The target was a GIY-YIG domain-containing protein from Chromobacteriaceae.

Target sequence: MPASKSAAARDPQGRASPRPWFLYVLRCRDGALYTGVTTDVARRYAQHAAGKGARYTRLNPPQALALVLVCAGRSEALKAEYAFKRLDRAAKLDFLNRHAPADGDFSVFMSSPAAGNTD

Starting nanobody binder, numbered sequentially along the chain: EVQLVESGGGVVQPGGSLRLSCAASGFTSSSDPLYWYRQAAGIERELIATIDYRGFTSYVDSVKGRFTISRDNSENTMYLQMNSLRAEDTGLYYCARYDVGRGYREYWGQGTLVTVSS

Every structure and every effect of a substitution described here was predicted by computer, not measured.

The first round changed the binder's serine 58 to glycine in CDR2. The serine lay against target Cys71 and Ala72 and hydrogen-bonded to the Ala72 backbone. The variant ranked far worse, and the starting sequence remained the working design. No reliable binding arrangement emerged. Glycine has no hydroxyl and makes a backbone more flexible, so both anchoring and local shape may have suffered.

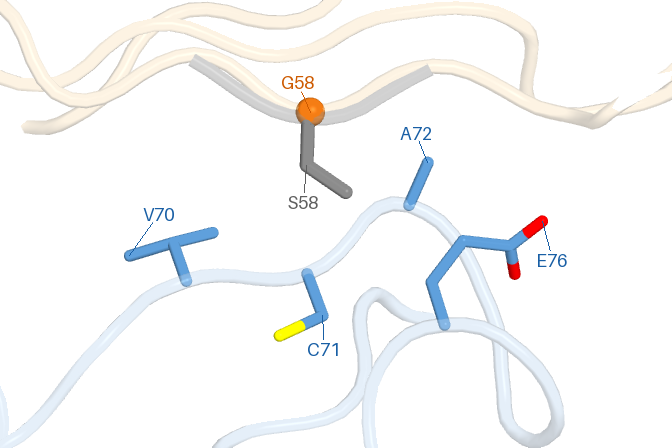
Serine 58 to glycine on the earlier pose, near target Cys71 and Ala72, with the old residue gray, the new one orange and the target blue. Dashes in these pictures mark polar contacts in a single prediction; the text follows the consensus of the predictions, so the two can differ.

Next came glycine 101 to arginine in the binder's CDR3, at a position with no consistent target contact. Computed binding went up, and the substitution entered the working design. Arg101 rested against target Ser111, while the binder shifted and gave up contacts with target Ala8 and Ala9. The long side chain's reach may have supplied the gain, though the repositioning could also have contributed.

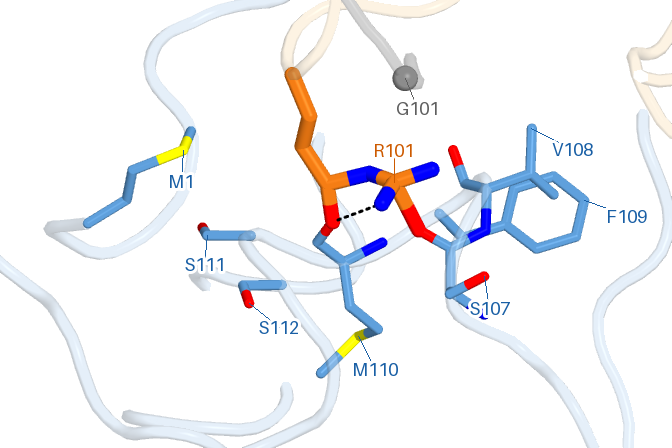
Glycine 101 to arginine, beside the target stretch from Ser107 to Ser112.

Round three changed that arginine 101 to serine, replacing the side chain that met target Ser111. The modelled interface deteriorated sharply, so arginine stayed. Serine found no lasting partner and the binder moved, suggesting that a short polar group could not span the gap.

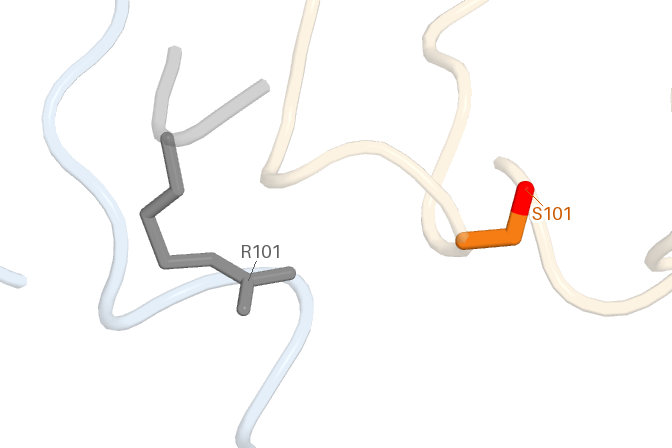
Arginine 101 to serine, with no target residue near enough to be drawn.

Farther along CDR3, the binder's Glu106 only grazed target Arg10. Changing glutamate 106 to leucine was expected to hurt, and it was not kept. In a shifted pose, leucine just brushed target Ser17. The substitution may have removed a weak attraction between opposite charges without finding a hydrophobic surface in return.

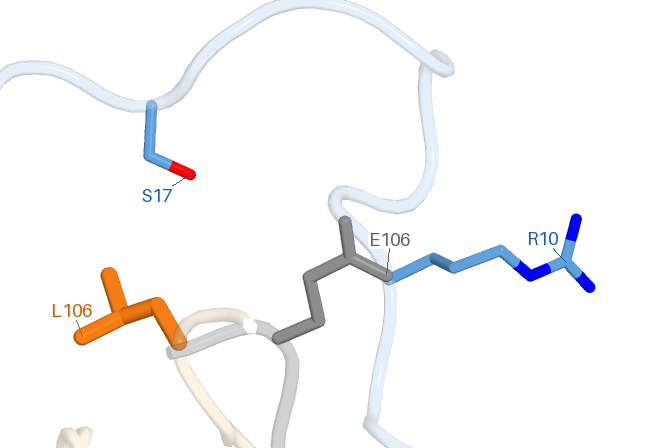
Glutamate 106 to leucine, with target Arg10 and Ser17.

Round five tried glutamate 106 to glutamine, keeping the shape of the side chain near target Arg10 but removing its charge. Computed binding went down, and glutamate was retained. The binder moved, with Gln106 skimming target Ala7, Ser17, Pro18 and Pro20, and binder Val100 reaching target Phe109. Since both neutral replacements fared worse, the charge itself probably mattered.

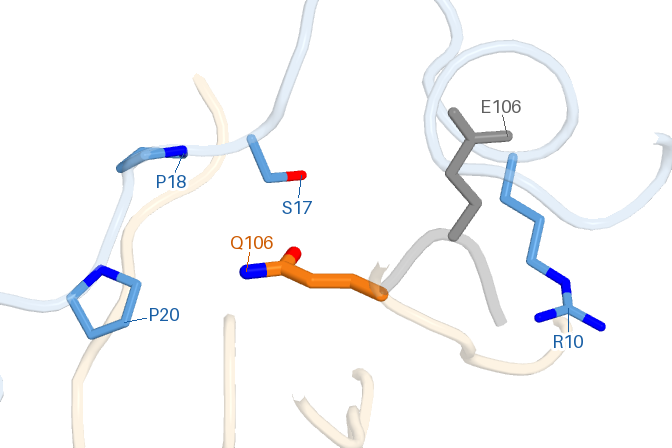
Glutamate 106 to glutamine, with target Arg10, Ser17, Pro18 and Pro20.

In CDR1, the binder's Pro33 sat against the hydrophobic target residues Val70 and Phe109. Round six changed proline 33 to tyrosine, and the variant was expected to be a much weaker binder. Tyrosine touched the same pair, but the pose changed. Despite new packing elsewhere, binder Thr50 and Arg54 lost their hydrogen bonds to the target backbone at Val70 and Arg98, respectively. The larger ring probably pushed the surfaces out of register, and proline stayed.

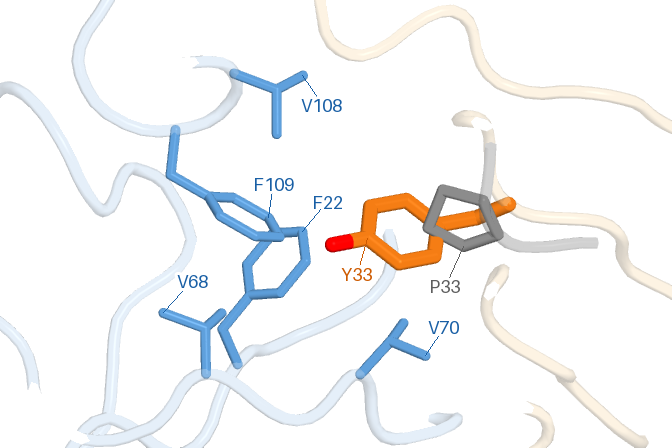
Proline 33 to tyrosine, among target Phe22, Val70, Val108 and Phe109.

Round seven changed phenylalanine 56 to isoleucine in the binder's CDR2, where the ring leaned on target Leu69. Computed binding fell steeply, leaving the working design as it was. The variant could not be placed on the target with confidence. Both side chains are hydrophobic, so the site seemed to need the ring's reach or flat face as well.

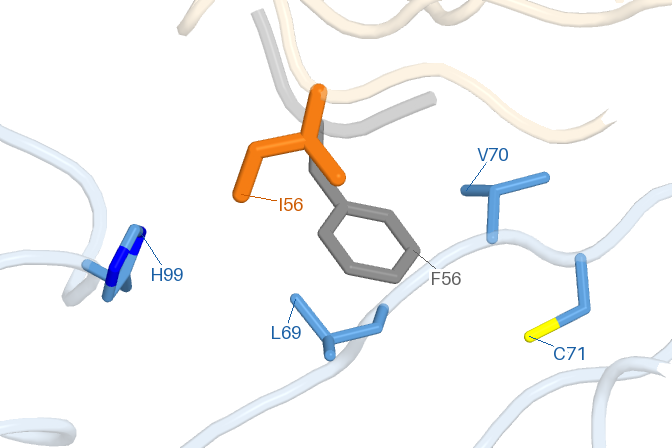
Phenylalanine 56 to isoleucine, with target Leu69, Val70, Cys71 and His99.

The following substitution, tyrosine 35 to phenylalanine in CDR1, took the hydroxyl off a binder ring that contacted target Pro20 and Val70. The modelled interface improved, and Phe35 was carried forward alongside Arg101. The ring kept both partners as the pose adjusted, so the contacts alone did not explain the gain. Plausibly, the hydroxyl had been costly to bury between nonpolar neighbours that could not replace its hydrogen bonds to water.

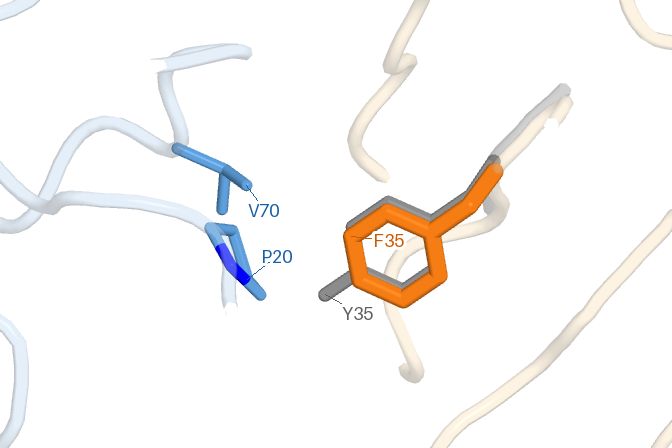
Tyrosine 35 to phenylalanine, with target Pro20 and Val70.

Round nine made the same chemical change in CDR2, tyrosine 59 to phenylalanine, where the binder only lightly touched target Ala72 and Glu76. This variant ranked worse and was set aside. Those faint contacts persisted in a shifted pose, and binder Glu44 and Trp108 gained a salt bridge to target Arg15 and contact with target Ala9, respectively. None of this accounted for the decline, although the hydroxyl may have supported the nanobody's own structure.

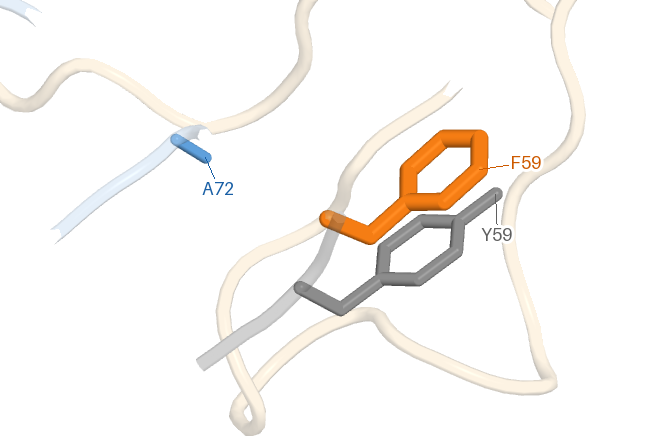
Tyrosine 59 to phenylalanine, next to target Ala72.

The binder's Thr50, also in CDR2, fitted against target Val70 and Ala72 and hydrogen-bonded to the Val70 backbone. When round ten changed threonine 50 to isoleucine, the modelled interface deteriorated greatly, and threonine was kept. No dependable pose was found. Isoleucine is branched like threonine but is larger and lacks the hydroxyl, which pointed to a lost hydrogen bond, crowding or both.

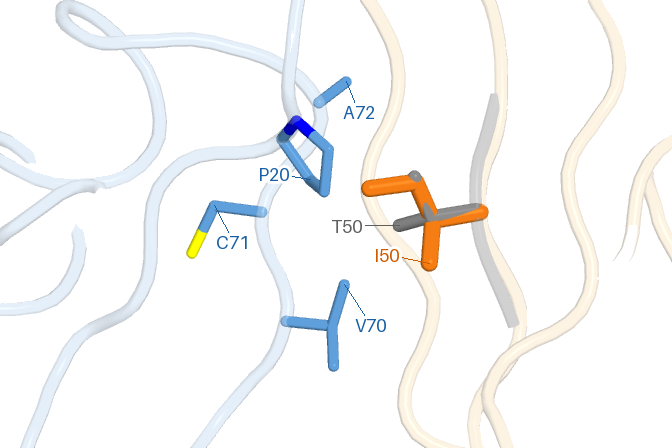
Threonine 50 to isoleucine on the earlier pose, with target Pro20, Val70 and Ala72.

Round eleven changed threonine 50 to tryptophan, at the same contact with target Val70 and Ala72. It too ranked far worse than the working design, and the binder's placement was again uncertain. Tryptophan can donate a hydrogen bond, but its double ring was probably too bulky for such a close approach to the target backbone.

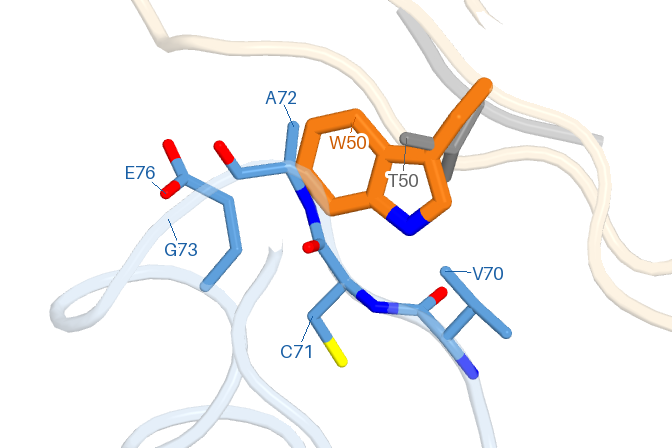
Threonine 50 to tryptophan on the earlier pose, with target Val70 through Gly73 and Glu76.

Returning to the binder ring that lay on target Leu69, round twelve changed phenylalanine 56 to glutamine. The substitution was expected to hurt badly and was dropped. Glutamine instead touched and hydrogen-bonded to target His99. As the binder shifted, its Arg54 gained packing on target Ala100 and Pro101 but lost its bond to the target Arg98 backbone. Together with the isoleucine result, this suggested that neither a polar contact nor hydrophobicity alone could stand in for the ring.

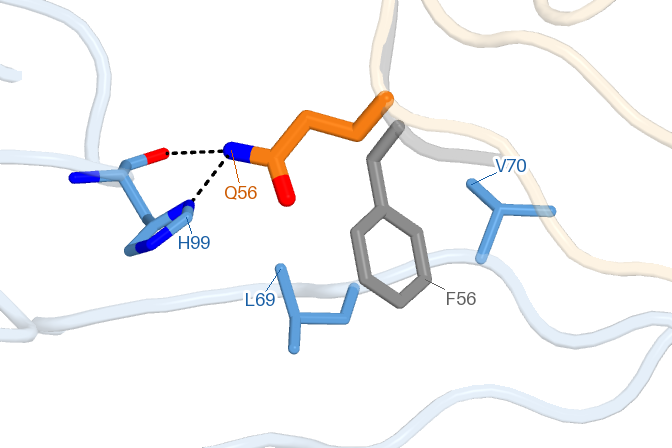
Phenylalanine 56 to glutamine, with target Leu69, Val70 and His99.

Round thirteen repeated glutamate 106 to leucine, now in the binder carrying Phe35, where the glutamate made only glancing contact with target Ser17. Computed binding again went down, and glutamate remained. Leucine made no sustained contact. The direct contacts explained little, so any benefit of the charge may have acted at longer range or through the loop's shape.

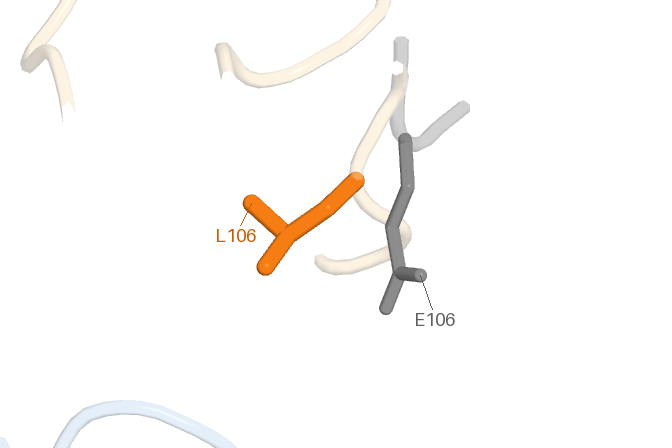
Glutamate 106 to leucine, with no target residue within drawing distance.

The next round changed valine 100 to methionine in the binder's CDR3, where valine met target Val108. The variant ranked about the same, and the working design kept valine. Methionine held that contact and also reached target Ser111. There seemed to be room for a longer side chain, though the cost of ordering a flexible one may have offset the extra packing.

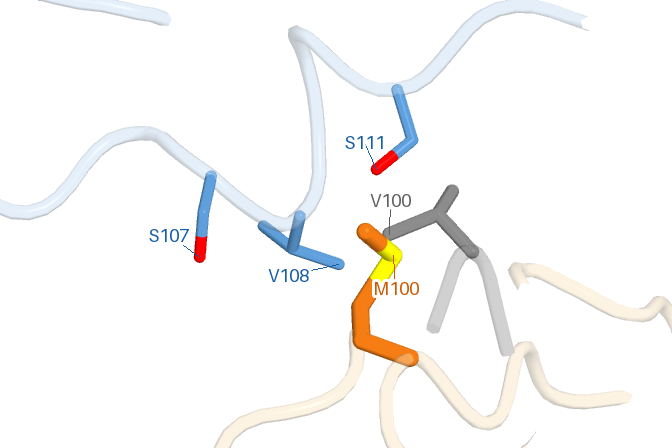
Valine 100 to methionine, with target Ser107, Val108 and Ser111.

In round fifteen, the substitution was serine 58 to isoleucine. The binder's serine still adjoined target Cys71 and hydrogen-bonded to the target Ala72 backbone. The result was expected to be a far weaker binder, so serine stayed. As with glycine, no trustworthy arrangement emerged. A smaller and a larger replacement had now both fared poorly, making the missing hydroxyl the simplest shared explanation.

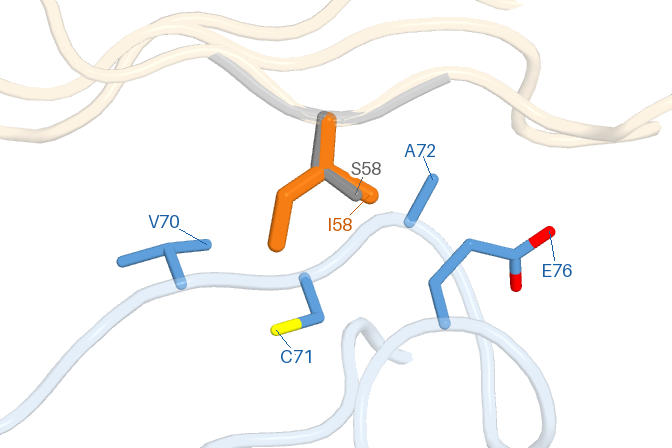
Serine 58 to isoleucine on the earlier pose, with target Val70, Cys71, Ala72 and Glu76.

Round sixteen changed serine 31 to arginine in CDR1, where the binder's serine scarcely reached target Val108. The variant ranked better and became the working design. Arg31 formed a salt bridge with target Asp103, while the pose shifted and binder Trp108 lost contact with target Ser17. The long, positively charged side chain probably helped by reaching an acidic loop that serine could not.

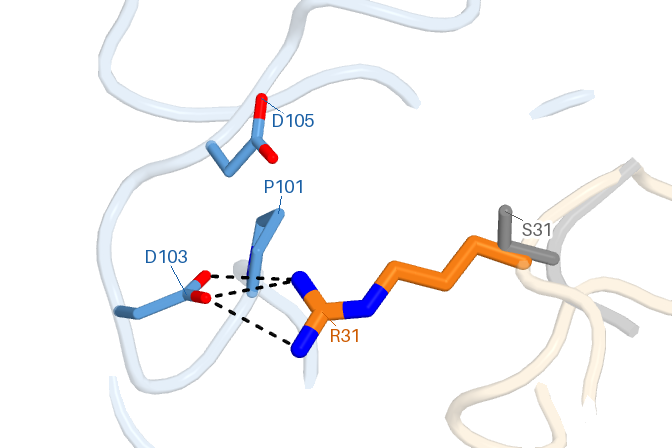
Serine 31 to arginine, with target Pro101, Asp103 and Asp105.

The binder's Val100 now lay against target Val108, Phe109 and Ser111, and round seventeen changed valine 100 to tyrosine. Computed binding was essentially unchanged, so valine was retained. Tyrosine contacted target Phe22 and Phe109, and its backbone hydrogen-bonded to that of target Ser111. Binder Arg101 and Trp108 picked up target Ser107 and Ser17, respectively, but binder Tyr98 lost target Phe22. The gains and losses appeared to cancel.

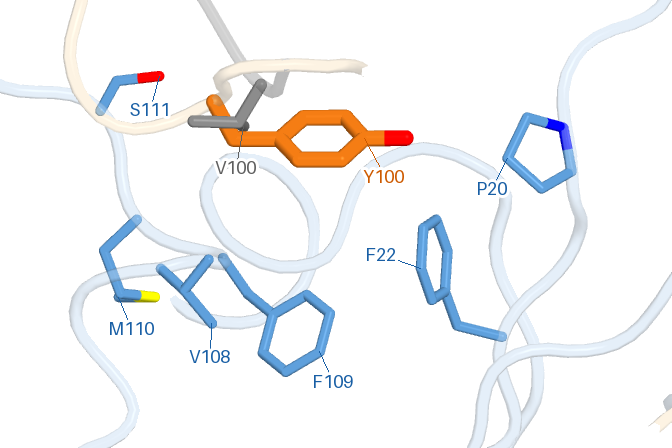
Valine 100 to tyrosine, with target Phe22, Val108, Phe109 and Ser111.

The best design overall combined glycine 101 to arginine, tyrosine 35 to phenylalanine and serine 31 to arginine. It ranked far better than the start, and its interface was predicted with confidence.

Final sequence: EVQLVESGGGVVQPGGSLRLSCAASGFTSSRDPLFWYRQAAGIERELIATIDYRGFTSYVDSVKGRFTISRDNSENTMYLQMNSLRAEDTGLYYCARYDVRRGYREYWGQGTLVTVSS

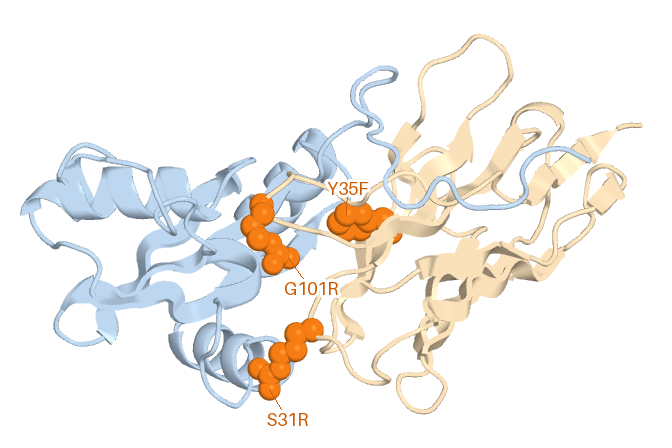
The whole final complex, with the target pale blue, the binder pale orange and side chains that differ from the start as orange spheres.

Above all, the predictions favored a close fit to the target strand from Leu69 to Cys71 and the adjoining Ala72. On the binder, that meant small hydroxyl-bearing side chains at Thr50 and Ser58 to bond with the target backbone, an aromatic ring at Phe56 and a compact Pro33. Every replacement tried at those positions carried a large predicted cost. Beside target Pro20 and Val70, binder position 35 did better with a plain nonpolar ring.

Around that core, the predictions favored arginine at binder position 31, facing target Asp103, and at position 101, although Arg101 had no steady contact in the final complex. They also favored keeping the binder's Tyr59 and Glu106 despite their faint contacts, while position 100 accepted methionine or tyrosine without benefit. The binder's framework residues Tyr37, Leu47 and Asp61, and its Tyr53, Arg54 and Tyr98, also met the target but were never varied. The changes to avoid, by these predictions, were removing the CDR2 hydroxyls, adding bulk against the target strand, giving up the ring at binder position 56 and neutralizing binder Glu106.